# Mutating a nanobody against cytokine-like protein 1

The target is cytokine-like protein 1 from the fish group Ostariophysi, possibly a single domain of it.

Target sequence: MLRNTLCFLTLVPLVWGQPYPIPPTCYTKVLTMGKEISQRVVEMKTSHDTRSCTHHMPYLNIDVHNACVMHTMNSYMSMLDGLRQRRCGYSRRVQALRGMIRQLYIIMSQRCHGELVFTVDNCAALERRPMGG

Starting nanobody: QVQLQESGGGLVQPGGSLRLSCAASGSISSIKAMGWYRQPPGKQREWVATIANSGTTRYADSVKGRFAISRDNAKNTVYLQMNDLKPEDTAVYYCNAKQRYSESWGQGTQVTVSS

The site includes a helical face from Tyr27 to Ser38, with Ile22 and Thr25 just before it, and loop stretches from Asn61 to His65 and His113 to Asp121. Numbering is sequential along each chain and follows no antibody scheme.

All structures and effects on binding are computed, not measured. Each mutant is made from the best nanobody so far, the incumbent, and compared with it.

## The binding loops across the site

Alanine 52 to serine with tyrosine 101 to phenylalanine ranks level with the starting design, which stays. In CDR2, either residue at 52 only grazes target Val117 and Thr119. In CDR3, Phe101 loses the hydrogen bond to target Asn61, but still rests against target Lys35 and adds a backbone hydrogen bond to it.

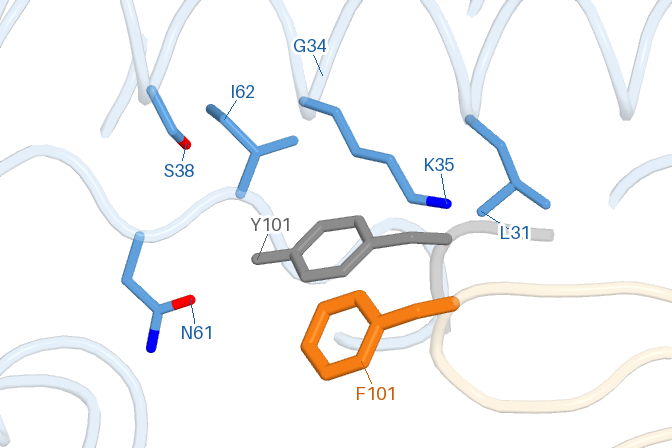
Tyrosine 101 (gray) to phenylalanine (orange), with target residues including Lys35 and Asn61 in blue. Each close-up shows one of several predicted models, with close polar atoms joined by dashes; the discussion ignores those that don't recur across predictions.

Lysine 32 to tyrosine with alanine 52 to arginine ranks far lower. In the incumbent, CDR1's Lys32 lies against target His65, and Ala52 sits near target Val117. The mutant cannot be placed reliably, so crowding by the bulkier side chains is only a guess.

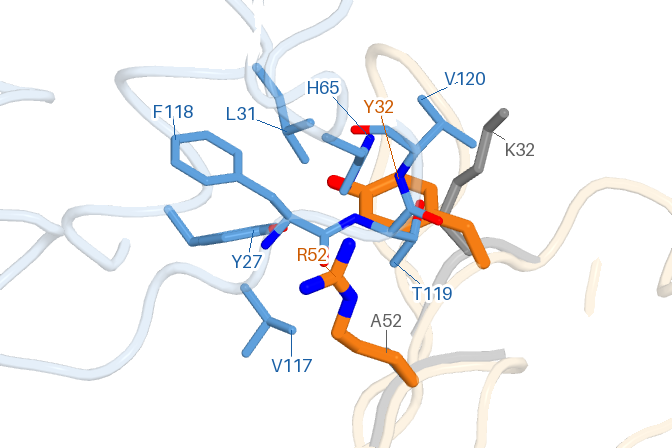
Lysine 32 to tyrosine and alanine 52 to arginine, overlaid on the incumbent's pose near target His65, Val117 and Thr119.

Arginine 58 to asparagine with glutamine 99 to glutamate outperforms the incumbent in silico, and both are kept. CDR2's Arg58 leans on target Val117, whereas Asn58 meets target Gly114 and hydrogen-bonds to its backbone. Binder Thr50 gains a bond to the backbone of target Glu115, though binder Arg45 leaves target Ile22. CDR3's residue 99 makes little contact in either form. A short amide plausibly suits this exposed backbone, but neither mutation is tested alone.

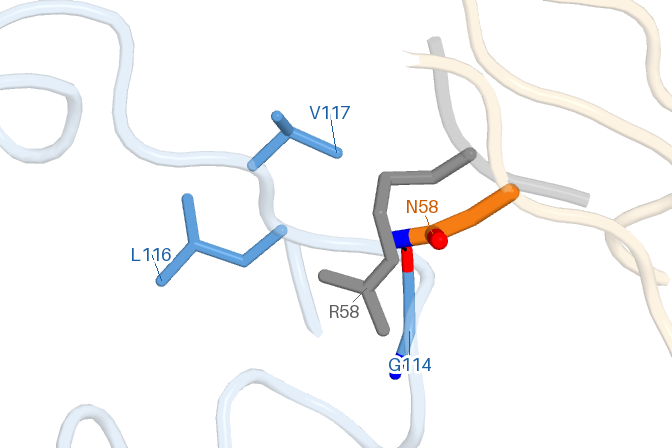
Arginine 58 to asparagine beside target Gly114, Leu116 and Val117.

## CDR3 opposite target Tyr27

Lysine 98 to glycine ranks higher and becomes the incumbent. The lysine presses against target Tyr27, which glycine scarcely reaches. Removing the side chain may relieve crowding or avoid burying a charge.

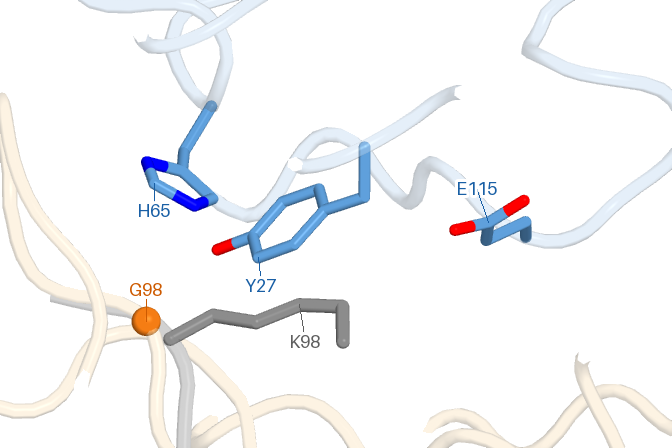
Lysine 98 to glycine near target Tyr27, His65 and Glu115.

Glycine 98 to threonine underperforms by a wide margin in silico. Threonine contacts target Tyr27 and Leu31 and hydrogen-bonds to target His65. Binder Ala52 gains contact with target Thr119, while binder Glu103 loses target Leu31. The added contacts do not explain the drop, though a branched side chain may fit poorly where glycine leaves room and flexibility.

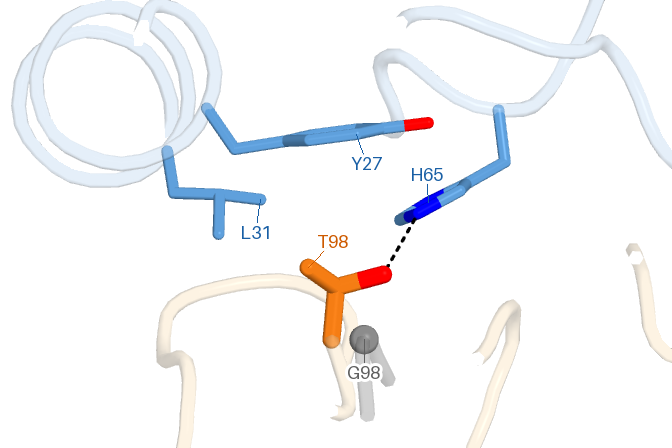
Glycine 98 to threonine among target Tyr27, Leu31 and His65.

## CDR2 and CDR3 against the loops and helix

Asparagine 53 to serine leaves the ranking about unchanged and is not kept. The shorter CDR2 side chain largely gives up contact with target Thr119, suggesting that this contact matters little.

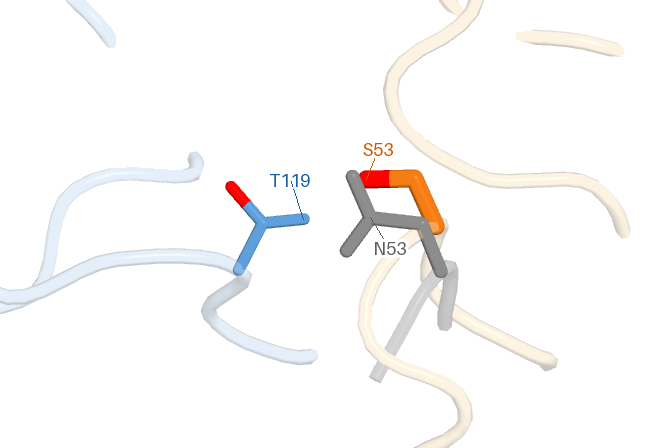
Asparagine 53 to serine beside target Thr119.

Threonine 56 to arginine with arginine 100 to valine ranks higher, and both carry forward. CDR2's Arg56 keeps threonine's contact with target Val117, and its long, charged side chain adds a hydrogen bond to the target's Phe118 backbone and a salt bridge to Asp121. CDR3's residue 100 lies against target Asp63 in both forms, while binder Tyr37 loses its packing against target Glu115. The new bonds are a likely explanation, although the mutations arrive together.

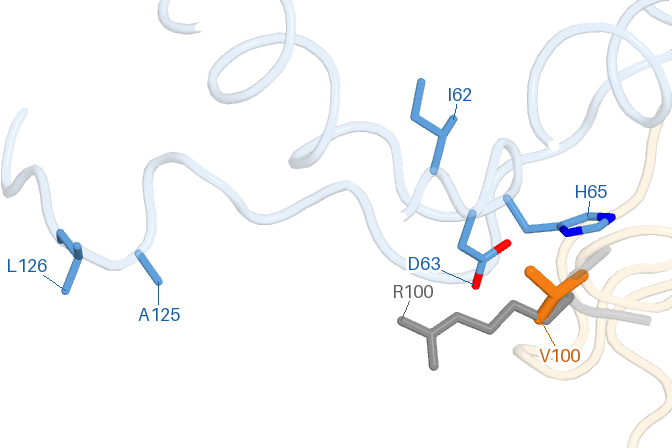
Arginine 100 to valine near target Ile62, Asp63 and His65.

Valine 100 to arginine with tyrosine 101 to phenylalanine roughly ties with the incumbent, which stays. Phe101 keeps the ring against target Gly34 and Lys35 but, lacking the hydroxyl, loses hydrogen bonds to target Ser38 and the Ile62 backbone. Binder Arg100 now bonds to that backbone, which may compensate.

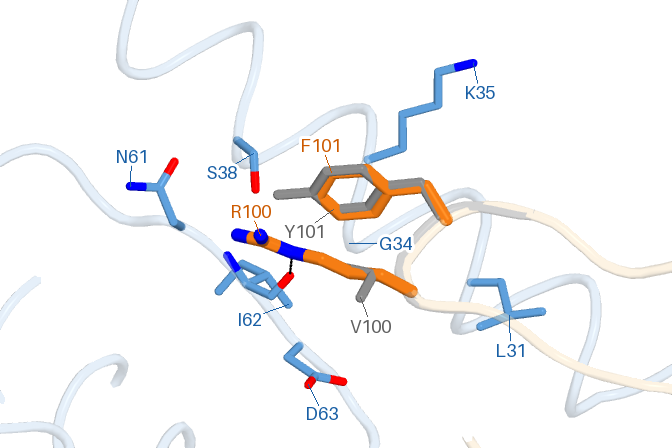
Valine 100 to arginine and tyrosine 101 to phenylalanine near target Lys35, Ser38, Ile62 and Asp63.

With asparagine 58 to histidine and valine 100 to alanine, the design ranks far lower. His58 trades the bond to target Gly114 for contact with target Val117, and Ala100 only brushes target Asp63. The nanobody shifts, and its Thr50 and Arg56 also lose their bonds to the target backbone. Either mutation could cause this rearrangement.

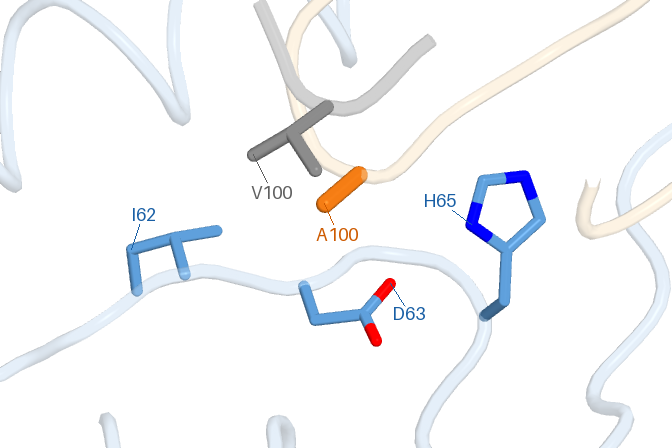
Valine 100 to alanine beside target Ile62, Asp63 and His65.

Arginine 56 to threonine with tyrosine 101 to serine underperforms heavily in silico. Thr56 retains target Val117 but loses the bonds to target Phe118 and Asp121. Of the tyrosine's partners, Ser101 keeps only target Lys35. Both side chains appear too short to span their patches.

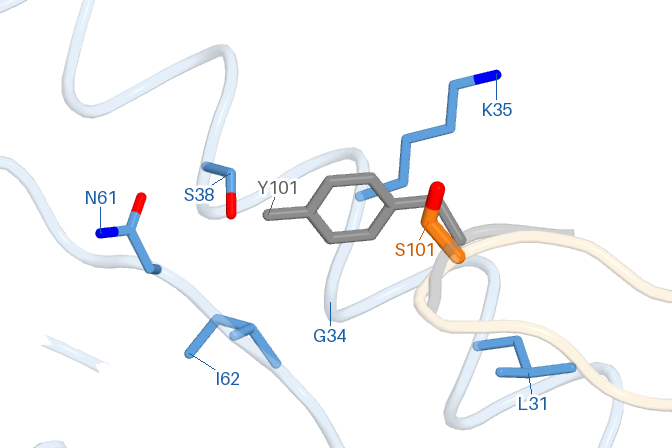
Tyrosine 101 to serine facing target Gly34, Lys35, Ser38 and Ile62.

Asparagine 96 to aspartate with valine 100 to alanine also ranks far lower. In the incumbent's CDR3, Asn96 hardly meets target Tyr27, and Val100 rests on target Asp63. The mutant has no dependable pose, so contacts cannot distinguish the effect of added charge from that of lost bulk.

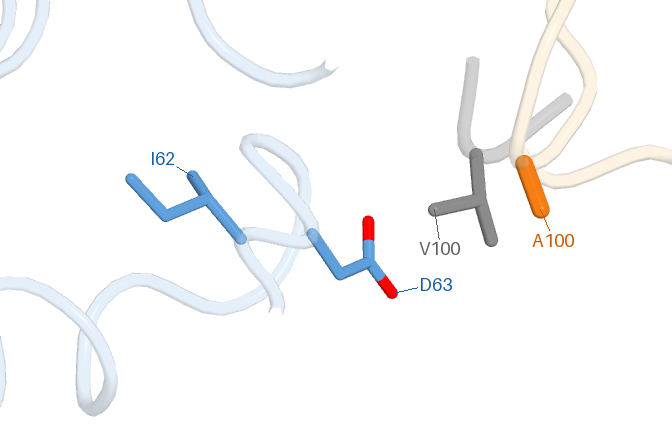
Valine 100 to alanine, overlaid on the incumbent's pose near target Ile62 and Asp63.

Serine 54 to arginine with tyrosine 101 to leucine falls far below the incumbent in silico. CDR2's residue 54 remains peripheral, near target Thr119, but binder Arg56 loses its bonds to target Phe118 and Asp121. Leu101 holds only target Lys35. Leucine may cover the helix less well than a flat ring, and a second arginine may disturb the first.

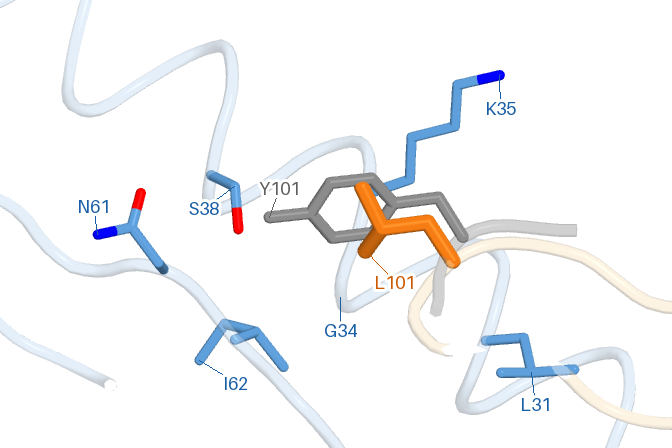
Tyrosine 101 to leucine facing target Gly34, Lys35 and Ser38.

Pairing arginine 56 to isoleucine with glycine 98 to arginine gives a much lower rank. Ile56 touches target Val117 but cannot make arginine's polar bonds. Arg98 reaches target Tyr27 and bonds to the target's Glu115 backbone, yet binder Lys32 loses its salt bridge to target Asp63. This fits a preference for space at 98, although the losses at 56 could also account for it.

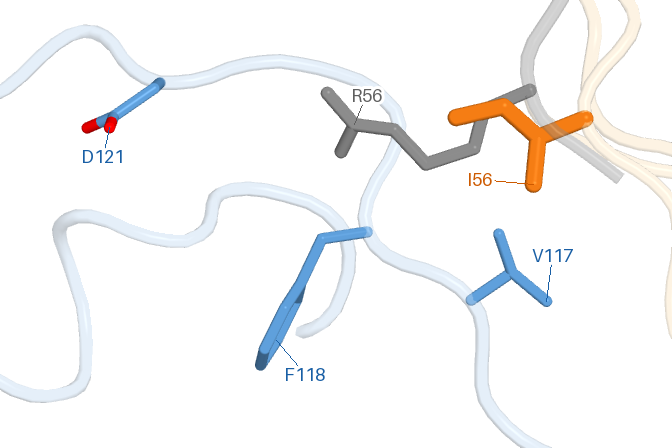
Arginine 56 to isoleucine beside target Val117, Phe118 and Asp121.

## CDR2 near target Thr119

Alanine 52 to phenylalanine strongly underperforms in silico. The ring extends alanine's contacts with target Val117 and Thr119 to His65 and Leu116. However, binder Thr50 loses its hold on target Glu115 and Val117, and binder Arg56 loses its salt bridge. Bulk here seems to push neighboring residues off their partners.

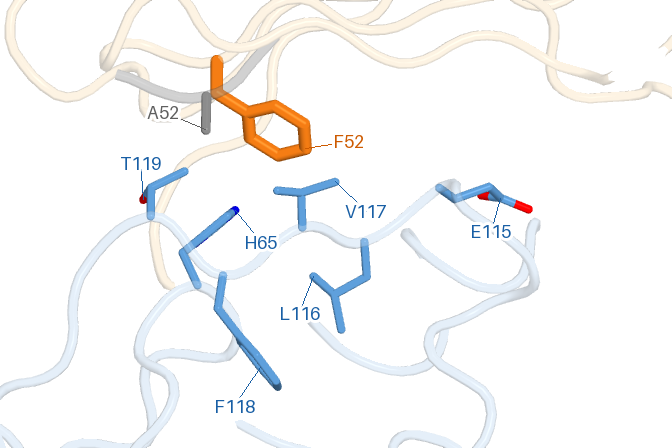
Alanine 52 to phenylalanine among target His65, Leu116, Val117 and Thr119.

Serine 54 to threonine ranks about the same and is not adopted. With its extra methyl group, threonine settles against target Thr119, which serine only skims, but brings no evident benefit.

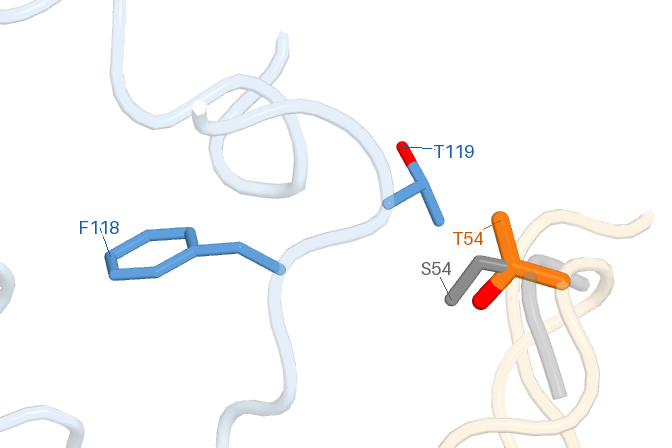
Serine 54 to threonine near target Phe118 and Thr119.

## Polar contacts around the site

Lysine 32 to serine with glutamate 103 to arginine ranks far lower. The incumbent's Lys32 pairs with target Asp63 and touches target His65, while Glu103 in CDR3 hydrogen-bonds to target Thr28 and lies against target Leu31. No reliable pose emerges for the mutant. Removing one charge and reversing the other plausibly disrupts these patches.

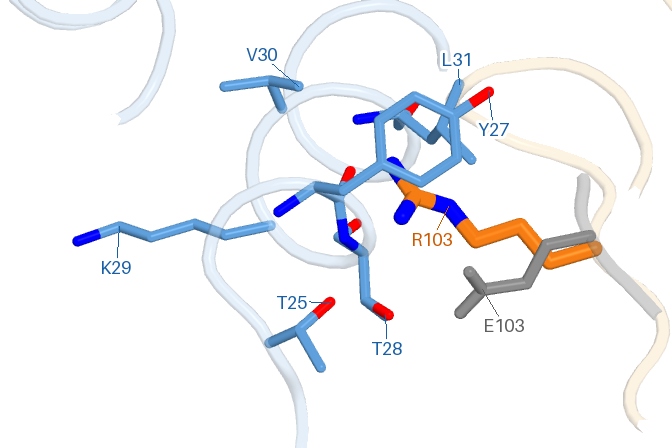
Glutamate 103 to arginine, overlaid on the incumbent's pose near target Thr28, Lys29 and Leu31.

Arginine 56 to valine with tyrosine 101 to phenylalanine underperforms in silico. Val56 keeps only target Val117, and Phe101 stays against the target helix without tyrosine's hydrogen bonds. Since phenylalanine is tolerated in earlier mutants, losing arginine's bonds to target Phe118 and Asp121 is the likelier cause.

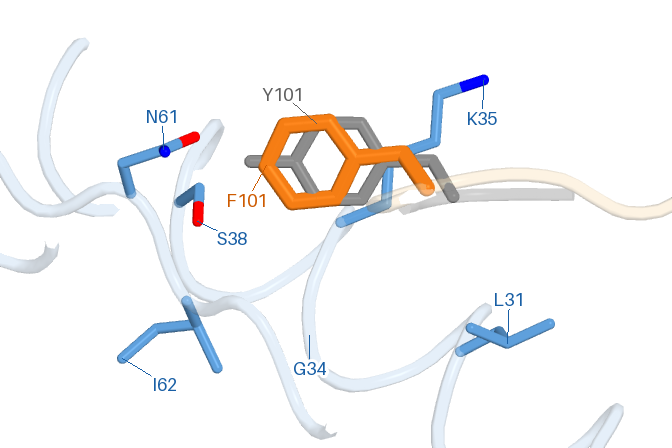
Tyrosine 101 to phenylalanine against target Gly34, Lys35 and Ser38.

Asparagine 53 to threonine ranks on a par with the incumbent, which stays. Both side chains sit at the edge of the interface, only just reaching target Thr119.

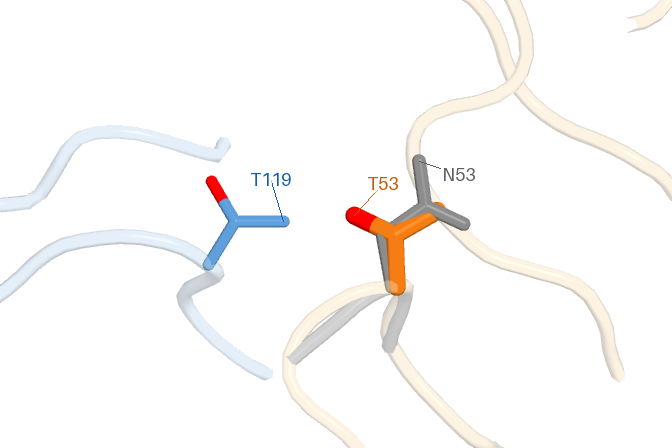
Asparagine 53 to threonine beside target Thr119.

## The whole interface

The best design carries threonine 56 to arginine, arginine 58 to asparagine, lysine 98 to glycine, glutamine 99 to glutamate and arginine 100 to valine. It ranks far higher than the start, and its interface is predicted with confidence.

Final nanobody: QVQLQESGGGLVQPGGSLRLSCAASGSISSIKAMGWYRQPPGKQREWVATIANSGRTNYADSVKGRFAISRDNAKNTVYLQMNDLKPEDTAVYYCNAGEVYSESWGQGTQVTVSS

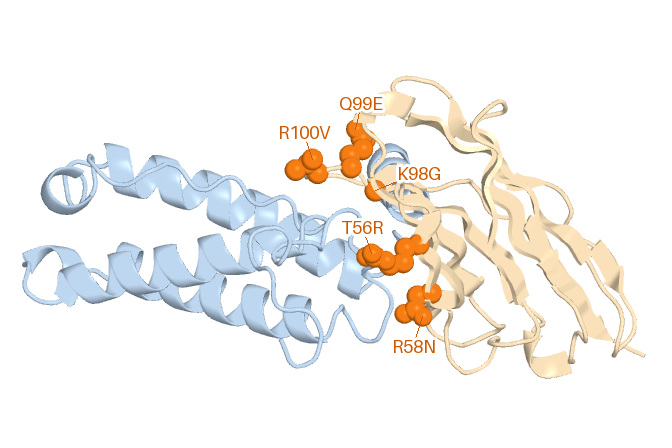
The final complex, with the target pale blue, the binder pale orange and side chains that differ from the start as orange spheres.

Along the target loop from Gly114 to Asp121, the predictions favor side chains that hydrogen-bond to backbone: binder Thr50, Asn58 and Arg56, the last also pairing with target Asp121. Against the target helix they favor an aromatic ring at binder 101, with valine or arginine at 100 beside target Asp63. Binder Lys32 and Glu103 appear worth keeping. These preferences rest on contacts and paired mutations. Framework Tyr37, Arg45, Trp47 and Trp105 complete the interface but are untested.

Single mutations give the clearest predicted preferences: glycine at binder 98 and a small residue at 52, with conservative changes tolerated at 53 and 54. The predictions disfavor added bulk at 52 or 98, even when it creates contacts, and changes that break CDR2's bonds to the target backbone or its salt bridge to target Asp121.